Target, an ANR family transcriptional regulator from Enterobacteriaceae: MKRFHCSEKLNNPETEKFCQDIAEQYRTAPDSAVAWFKQALRSKPLTYWECVVIRERVSDLIKINQATAEGQNEPI

Starting nanobody, numbered sequentially along its chain: QVQLQESGGGLVQAGGSLRLSCTTSGRTSSIQELSWFRQAPGEEREFVGAIFWSEGITYYADSVKGRFTISRDNAKNTFYLQMNSLKTEDTAVYYCAAQTSLFGSPRPEDYDYWGQGTQVTVSS

Predicted starting complex, target first:
Amino acid sequence: MKRFHCSEKLNNPETEKFCQDIAEQYRTAPDSAVAWFKQALRSKPLTYWECVVIRERVSDLIKINQATAEGQNEPI
Amino acid sequence: QVQLQESGGGLVQAGGSLRLSCTTSGRTSSIQELSWFRQAPGEEREFVGAIFWSEGITYYADSVKGRFTISRDNAKNTFYLQMNSLKTEDTAVYYCAAQTSLFGSPRPEDYDYWGQGTQVTVSS
């Protein structure tokens, strides 16, 4: 199944900022970042594809942040 | 590690209702998110709906919103798909799936454990 980016399904600067904010929170408090995302779903339910795009973008940003902080080729 | 078993499938007339069950066993405390997927012959697996296990937060595919409801019974390690106002296009094999990732995506590839499926057939 093909990966979707935020710009492909959700061309929205507000959505990109949400993804960046969650990924930034994840750097220091992963459980809190996950809780924040889940609370956002409670407040404003997303479609399946919106959820895919947002969660994949956040996941990508988390990996980028980890690679920057810890060097390269970190196993998941 | 986690085992999933679907039940409750069968034949039902359009406009009718059916409730599917997914019983979980094994290391069920590790489950973060549970979902229902479905697959008609010759088609790819299609997301139906999901529940974040501990929070009880649900979300659904647009094609089933307002007709299908996911719920859970923690005492029985079981979650349910209540299907109302069934249509012939709901005919498929229904699978339950679980992911244990702290933060993962709802794509099938991110689900670690899958049931064997239960057939739902909606006749006109």

All structures and binding changes described here are computed predictions, and none has been confirmed by measurement.

## Candidate 1

How does the binder respond to Glu55Arg/Ile57Val/Arg107Lys, spanning CDR2 and CDR3?

Result: Predicted affinity is lower, so the starting design remains the running best. Originally, Glu55 forms a salt bridge with target Lys38, Ile57 rests against target Lys38, Leu41 and Arg42, and Arg107 pairs with target Glu56. The variant cannot be placed reliably. Arginine at 55 could repel Lys38, but its effect is not isolated.

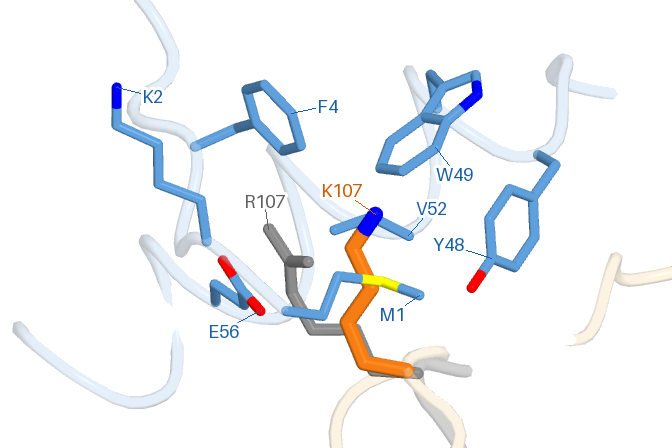
Arg107Lys overlaid on the earlier pose near target Val52 and Glu56, with the old side chain gray, the new one orange and target residues blue. In every panel, a dashed line is a polar contact in that particular model; the description keeps to bonds found in a majority of the models.

## Candidate 2

What does Gln99Leu do in CDR3?

Result: It is predicted to boost binding and joins the running best. Both side chains only graze target Arg55, so direct contact does not explain the gain. Elsewhere, binder Tyr59 meets target Tyr48, Phe103 trades target Arg55 for Tyr26, and Ser105 gains a hydrogen bond to target Glu56, while Ile57 leaves target Lys38. Leucine may help by changing how the loops settle.

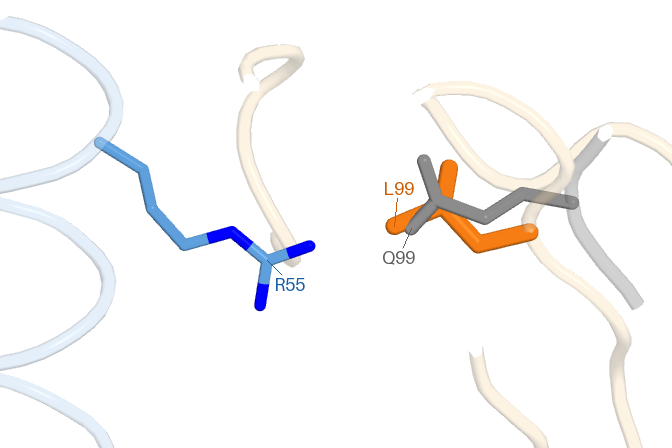
Gln99Leu beside target Arg55.

## Candidate 3

What follows from Phe103Val in CDR3?

Result: The candidate underperforms in silico and is dropped. Phenylalanine lies in a hydrophobic patch formed by target Ile22, Tyr26, Val34, Phe37, Val58 and Ile62. Valine keeps only Tyr26 and Ile62, suggesting that a small branched side chain cannot cover this surface as the ring does.

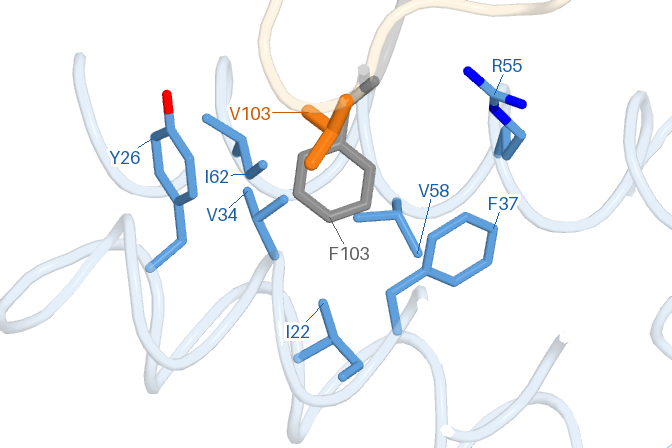
Phe103Val among target Tyr26, Val34, Phe37 and Ile62.

## Candidate 4

How does CDR3 respond to Leu102Pro/Pro106Leu/Arg107Gly?

Result: A large predicted loss leaves the running best unchanged. Beforehand, the backbones of Leu102 and Pro106 hydrogen-bond to target Arg55 and Tyr48 respectively, and Arg107 forms a salt bridge with target Glu56. No dependable pose emerges afterward. Moving a proline and adding a glycine may reshape the loop, besides removing a charge, but no single replacement can be blamed.

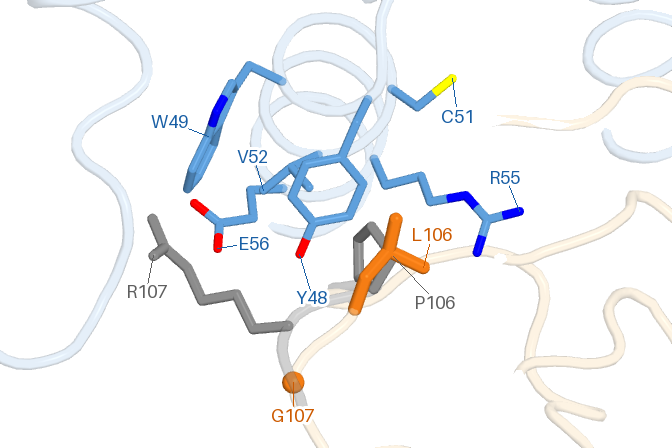
Pro106Leu and Arg107Gly with target Tyr48, Val52, Arg55 and Glu56.

## Candidate 5

What is the effect of Glu33Tyr in CDR1?

Result: Predicted affinity is far lower, and Glu33 stays. Its carboxylate forms a salt bridge with target Arg55, which neutral, bulkier tyrosine cannot reproduce. The variant's placement is uncertain, but losing this charge pair is a plausible cause.

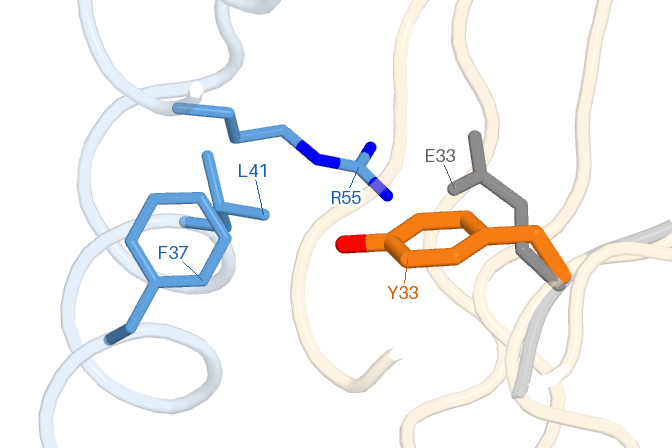
Glu33Tyr overlaid on the earlier pose near target Phe37, Leu41 and Arg55.

## Candidate 6

How does Leu102Val fare in CDR3?

Result: It outperforms the running best in silico and is carried forward with Leu99. Valine gives up leucine's contact with target Lys38 but still touches Val34 and Phe37 and keeps the backbone hydrogen bond to Arg55. Binder Ile57 regains Lys38, and the Phe103 backbone bonds to target Ser59. Meanwhile, Gly104 loses its backbone bond to target Arg55, and Pro106 leaves target Cys51. The shorter hydrophobic side chain may let the loop seat more favorably overall.

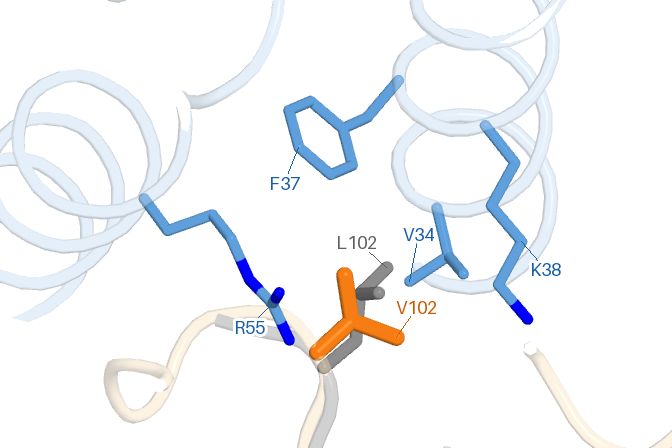
Leu102Val with target Val34, Phe37, Lys38 and Arg55.

## Candidate 7

What happens with Pro106Leu alone?

Result: The predicted effect is strongly negative, so proline is retained. Leucine still lies against target Tyr48, Val52 and Arg55, but the backbone hydrogen bond to Tyr48 disappears. So do the Phe103 bond to target Ser59 and the Arg107 contact with target Val52. Proline's rigid ring probably holds CDR3 in a shape that supports these interactions.

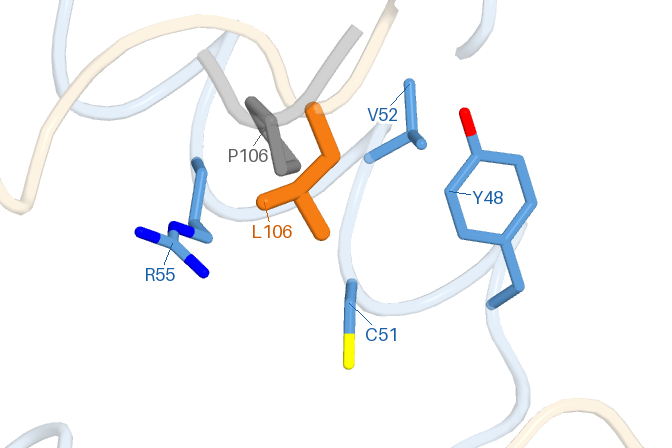
Pro106Leu beside target Tyr48, Cys51, Val52 and Arg55.

## Candidate 8

What does Phe103Trp do at the hydrophobic patch?

Result: It is predicted to diminish binding and is set aside. Tryptophan covers most of the same patch, but loses target Ala33 and touches target Ser59 without the earlier backbone hydrogen bond. Binder Gly104 and Pro106 recover their contacts with target Arg55 and Cys51, apparently without compensating. The larger ring may shift the loop away from its best fit.

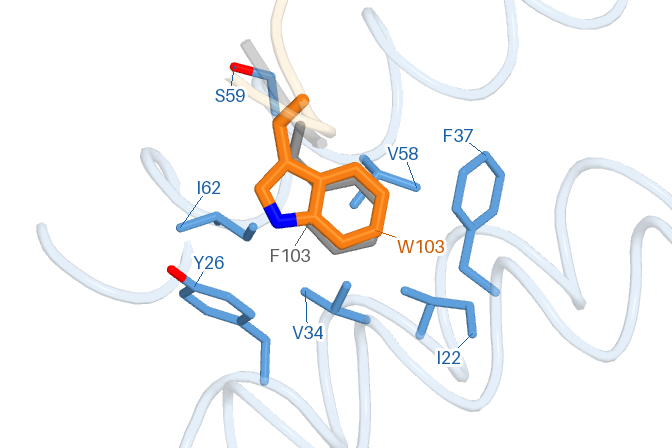
Phe103Trp among target Tyr26, Phe37, Val58 and Ser59.

## Candidate 9

What comes of Ser101Gln/Gly104Ser/Tyr111Phe in CDR3?

Result: A predicted gain makes this the running best, with all three replacements kept. Position 101 only brushes target Arg55 before and after. Gly104 has no stable partner, Ser104 merely skims target Arg55, Glu56 and Ser59, and neither ring at 111 makes lasting contact. These contacts do not explain the gain, and no individual replacement can take the credit.

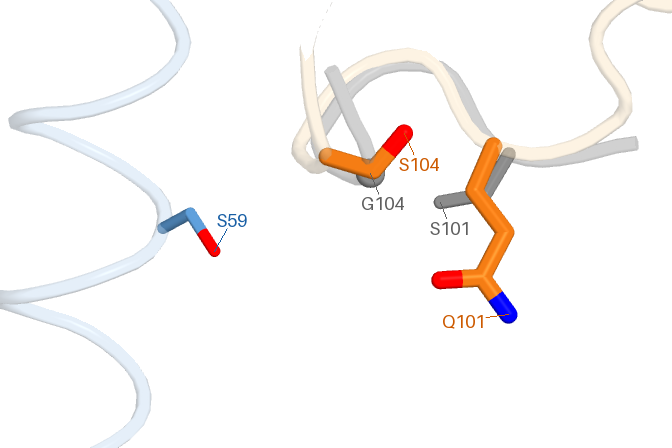
Gly104Ser and Ser101Gln with target Ser59.

## Candidate 10

How does Asp110Gly in CDR3 compare?

Result: Predicted affinity is about the same, and the running best keeps Asp110. Glycine removes a negative charge near target Glu56 and makes no lasting contact itself. Binder Arg107 also parts from target Arg3, losing both packing and a like-charge encounter. These changes may be minor, or they may cancel.

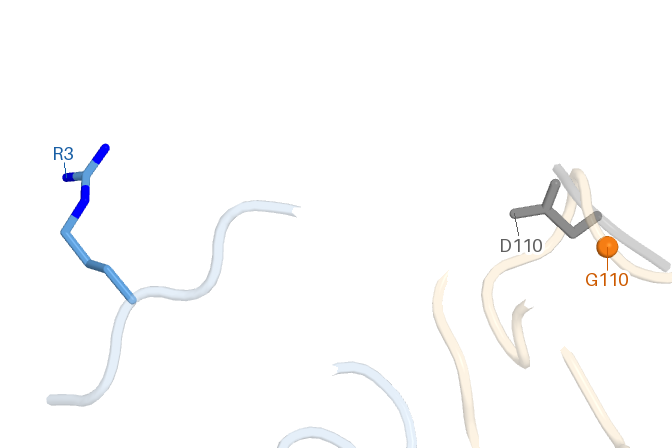
Asp110Gly with target Arg3.

## Candidate 11

What is the effect of Phe52Leu/Ile57Val/Glu109Asp, across CDR2 and CDR3?

Result: The candidate underperforms badly in silico and is discarded. Phe52 spans target Lys38, Leu41 and Arg55, whereas leucine reaches only Leu41. Valine at 57 keeps target Arg42 but loses Lys38, and Asp109 lacks glutamate's faint contact with target Arg3. Binder Glu55 picks up Arg42. Thinner CDR2 packing is a likely cause, though the replacements are not separated.

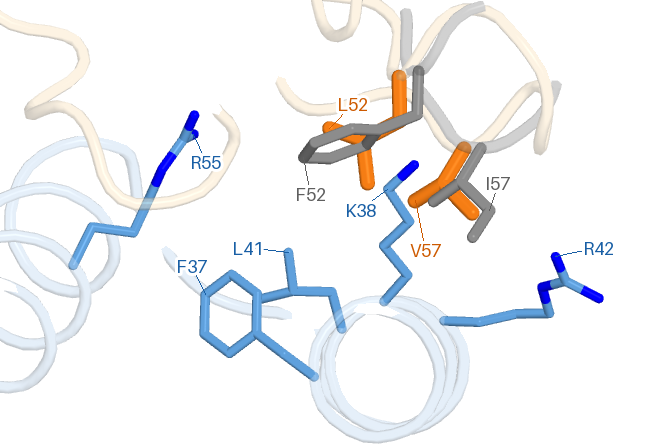
Phe52Leu and Ile57Val near target Lys38, Leu41, Arg42 and Arg55.

## Candidate 12

How does Phe103Leu fare?

Result: Predicted affinity is much lower, so Phe103 remains. Leucine retains only target Val34 and Phe37 from the patch and loses the backbone bond to target Ser59. Binder Val102 also leaves Phe37, although Glu55 gains a backbone bond to target Arg42. With valine, tryptophan and leucine all falling short, phenylalanine's particular shape seems to matter. Size alone does not explain why leucine's predicted loss is so large when smaller valine's, in an earlier background, is milder.

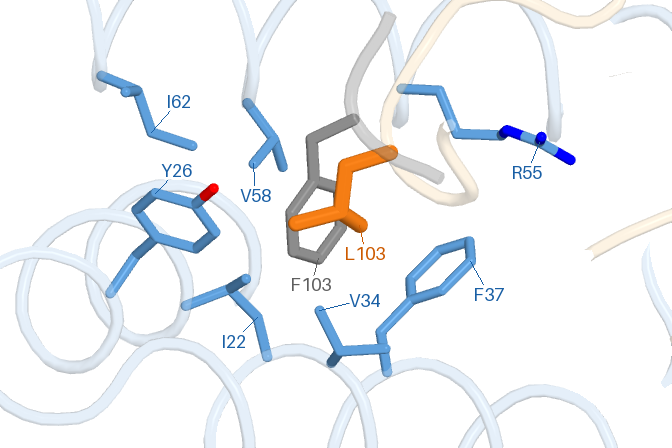
Phe103Leu among target Tyr26, Val34, Phe37 and Ile62.

## Candidate 13

What follows from Phe52Glu/Val102Glu/Arg107Gln in CDR2 and CDR3?

Result: The combination is predicted to diminish binding sharply and is not kept. Phe52 and Val102 normally cover nonpolar surface, including target Leu41, Val34 and Phe37. Arg107 pairs with target Glu56 and hydrogen-bonds to the backbone of target Phe4. The variant has no trustworthy pose, but placing acids on nonpolar surface and removing a salt bridge could both contribute.

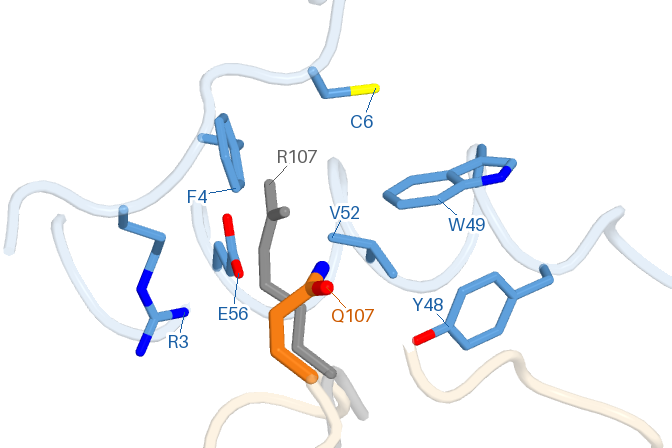
Arg107Gln overlaid on the earlier pose near target Arg3, Phe4 and Glu56.

## Candidate 14

What does Phe52Tyr/Leu99Asp/Ser104Asn do in the same loops?

Result: The predicted loss is large, and the running best stands. Tyr52 gains a hydrogen bond to target Arg55 but leaves target Lys38. Asp99 turns a glancing contact with Arg55 into a salt bridge, while position 104 remains marginal. Elsewhere, Pro106 loses its backbone bond to target Tyr48, and Arg107 leaves target Val52. Polar groups must shed water to pair, so the new bonds may not repay that cost and the lost contacts. Each replacement's share is unknown.

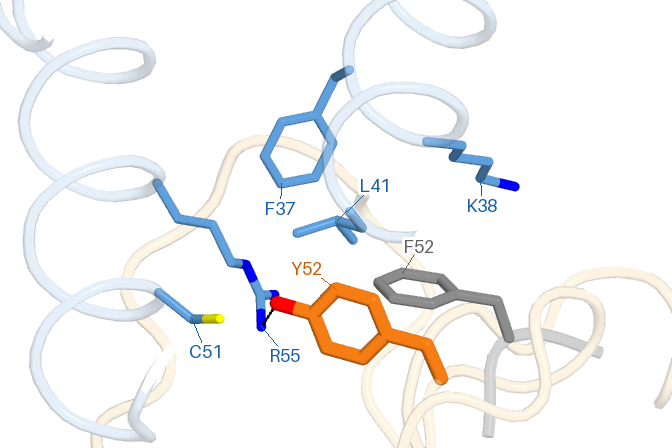
Phe52Tyr beside target Lys38, Leu41 and Arg55.

## Candidate 15

What happens with Ser105His in CDR3?

Result: Its predicted effect is markedly negative, and serine stays. Ser105 sits against target Glu56 and hydrogen-bonds to it. Histidine's ring may be too bulky for that close approach, though the variant cannot be positioned well enough to tell.

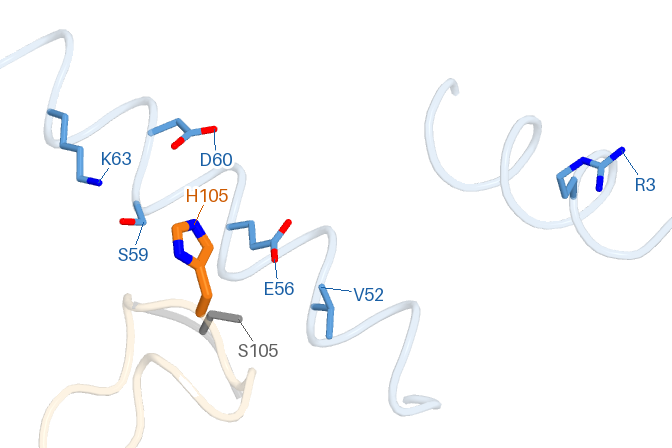
Ser105His with target Val52, Glu56 and Ser59.

## Candidate 16

How does Phe52Val fare in CDR2?

Result: Predicted affinity falls steeply, so Phe52 is kept. The ring lies across target Lys38, Leu41 and Arg55, while the valine variant yields no reliable complex. This isolated replacement suggests that the ring's broad nonpolar face matters, consistent with the losses in combinations containing leucine or glutamate here. The tyrosine combination cautions that a ring alone may not suffice.

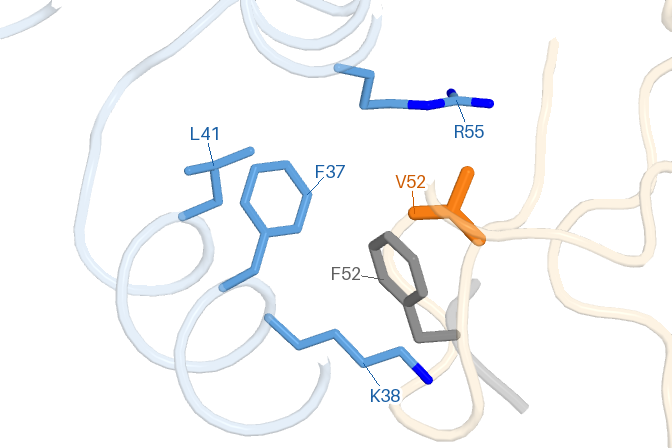
Phe52Val with target Phe37, Lys38, Leu41 and Arg55.

## Candidate 17

What comes of Tyr59Gln in CDR2?

Result: It underperforms by a wide margin in silico and is not adopted. Tyrosine rests against target Tyr48 and Cys51 and hydrogen-bonds to target Arg55. Glutamine exchanges all of this for a bond to the backbone of target Leu46, and binder Arg107 moves off target Arg3. The site appears to favor an aromatic surface with a polar tip.

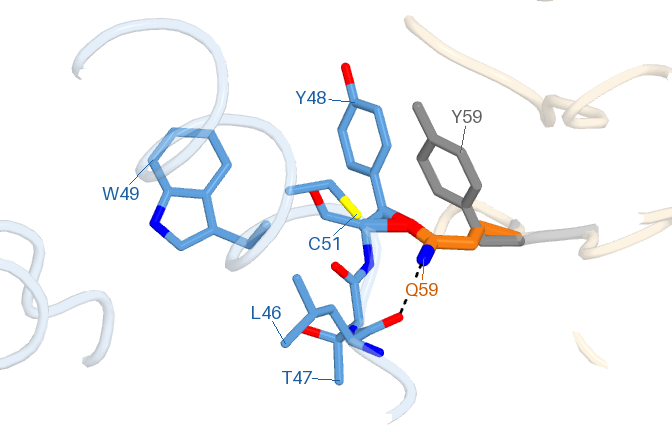
Tyr59Gln near target Leu46, Tyr48 and Cys51, with the old binder overlaid on the new pose.

## The resulting design

Candidate 9 is the overall best. It carries Gln99Leu/Ser101Gln/Leu102Val/Gly104Ser/Tyr111Phe, all in CDR3. Its interface is modelled with confidence, and its predicted affinity is far higher than the starting design's.

Final sequence: QVQLQESGGGLVQAGGSLRLSCTTSGRTSSIQELSWFRQAPGEEREFVGAIFWSEGITYYADSVKGRFTISRDNAKNTFYLQMNSLKTEDTAVYYCAALTQVFSSPRPEDFDYWGQGTQVTVSS

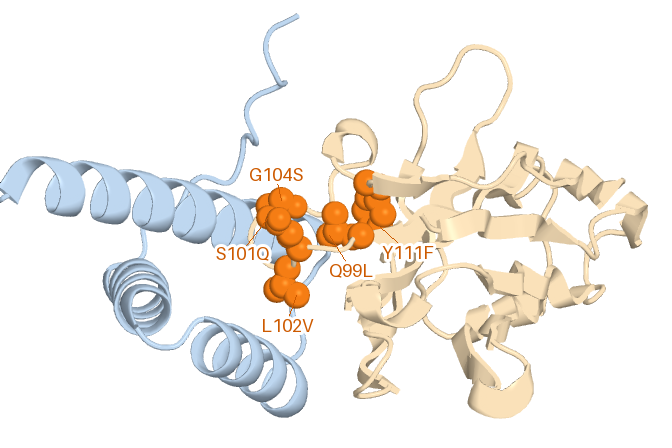
The final complex, with the target pale blue, the binder pale orange and side chains that differ from the start as orange spheres.

## What this target wants

The predictions favor a binder that covers the target's hydrophobic helical surface and pairs with the charges beside it. Phenylalanine suits binder position 103, in the patch around target Tyr26, Val34 and Phe37, and position 52, across target Lys38, Leu41 and Arg55. That arginine is a hub, best served here by an acid at binder 33 and tyrosine at 59.

Target Glu56 is met by a small hydrogen-bonding serine at binder 105 and by arginine at 107, although 107 is only ever changed in combinations. Proline at 106 appears to hold the loop against target Tyr48.

Predicted gains come from modest changes around these anchors: leucine at 99, compact valine at 102, and Gln101, Ser104 and Phe111 as a group. The predictions argue against resizing the key aromatic side chains, replacing Pro106, adding bulk at 105, or giving up existing salt bridges and packing, even in exchange for new polar contacts.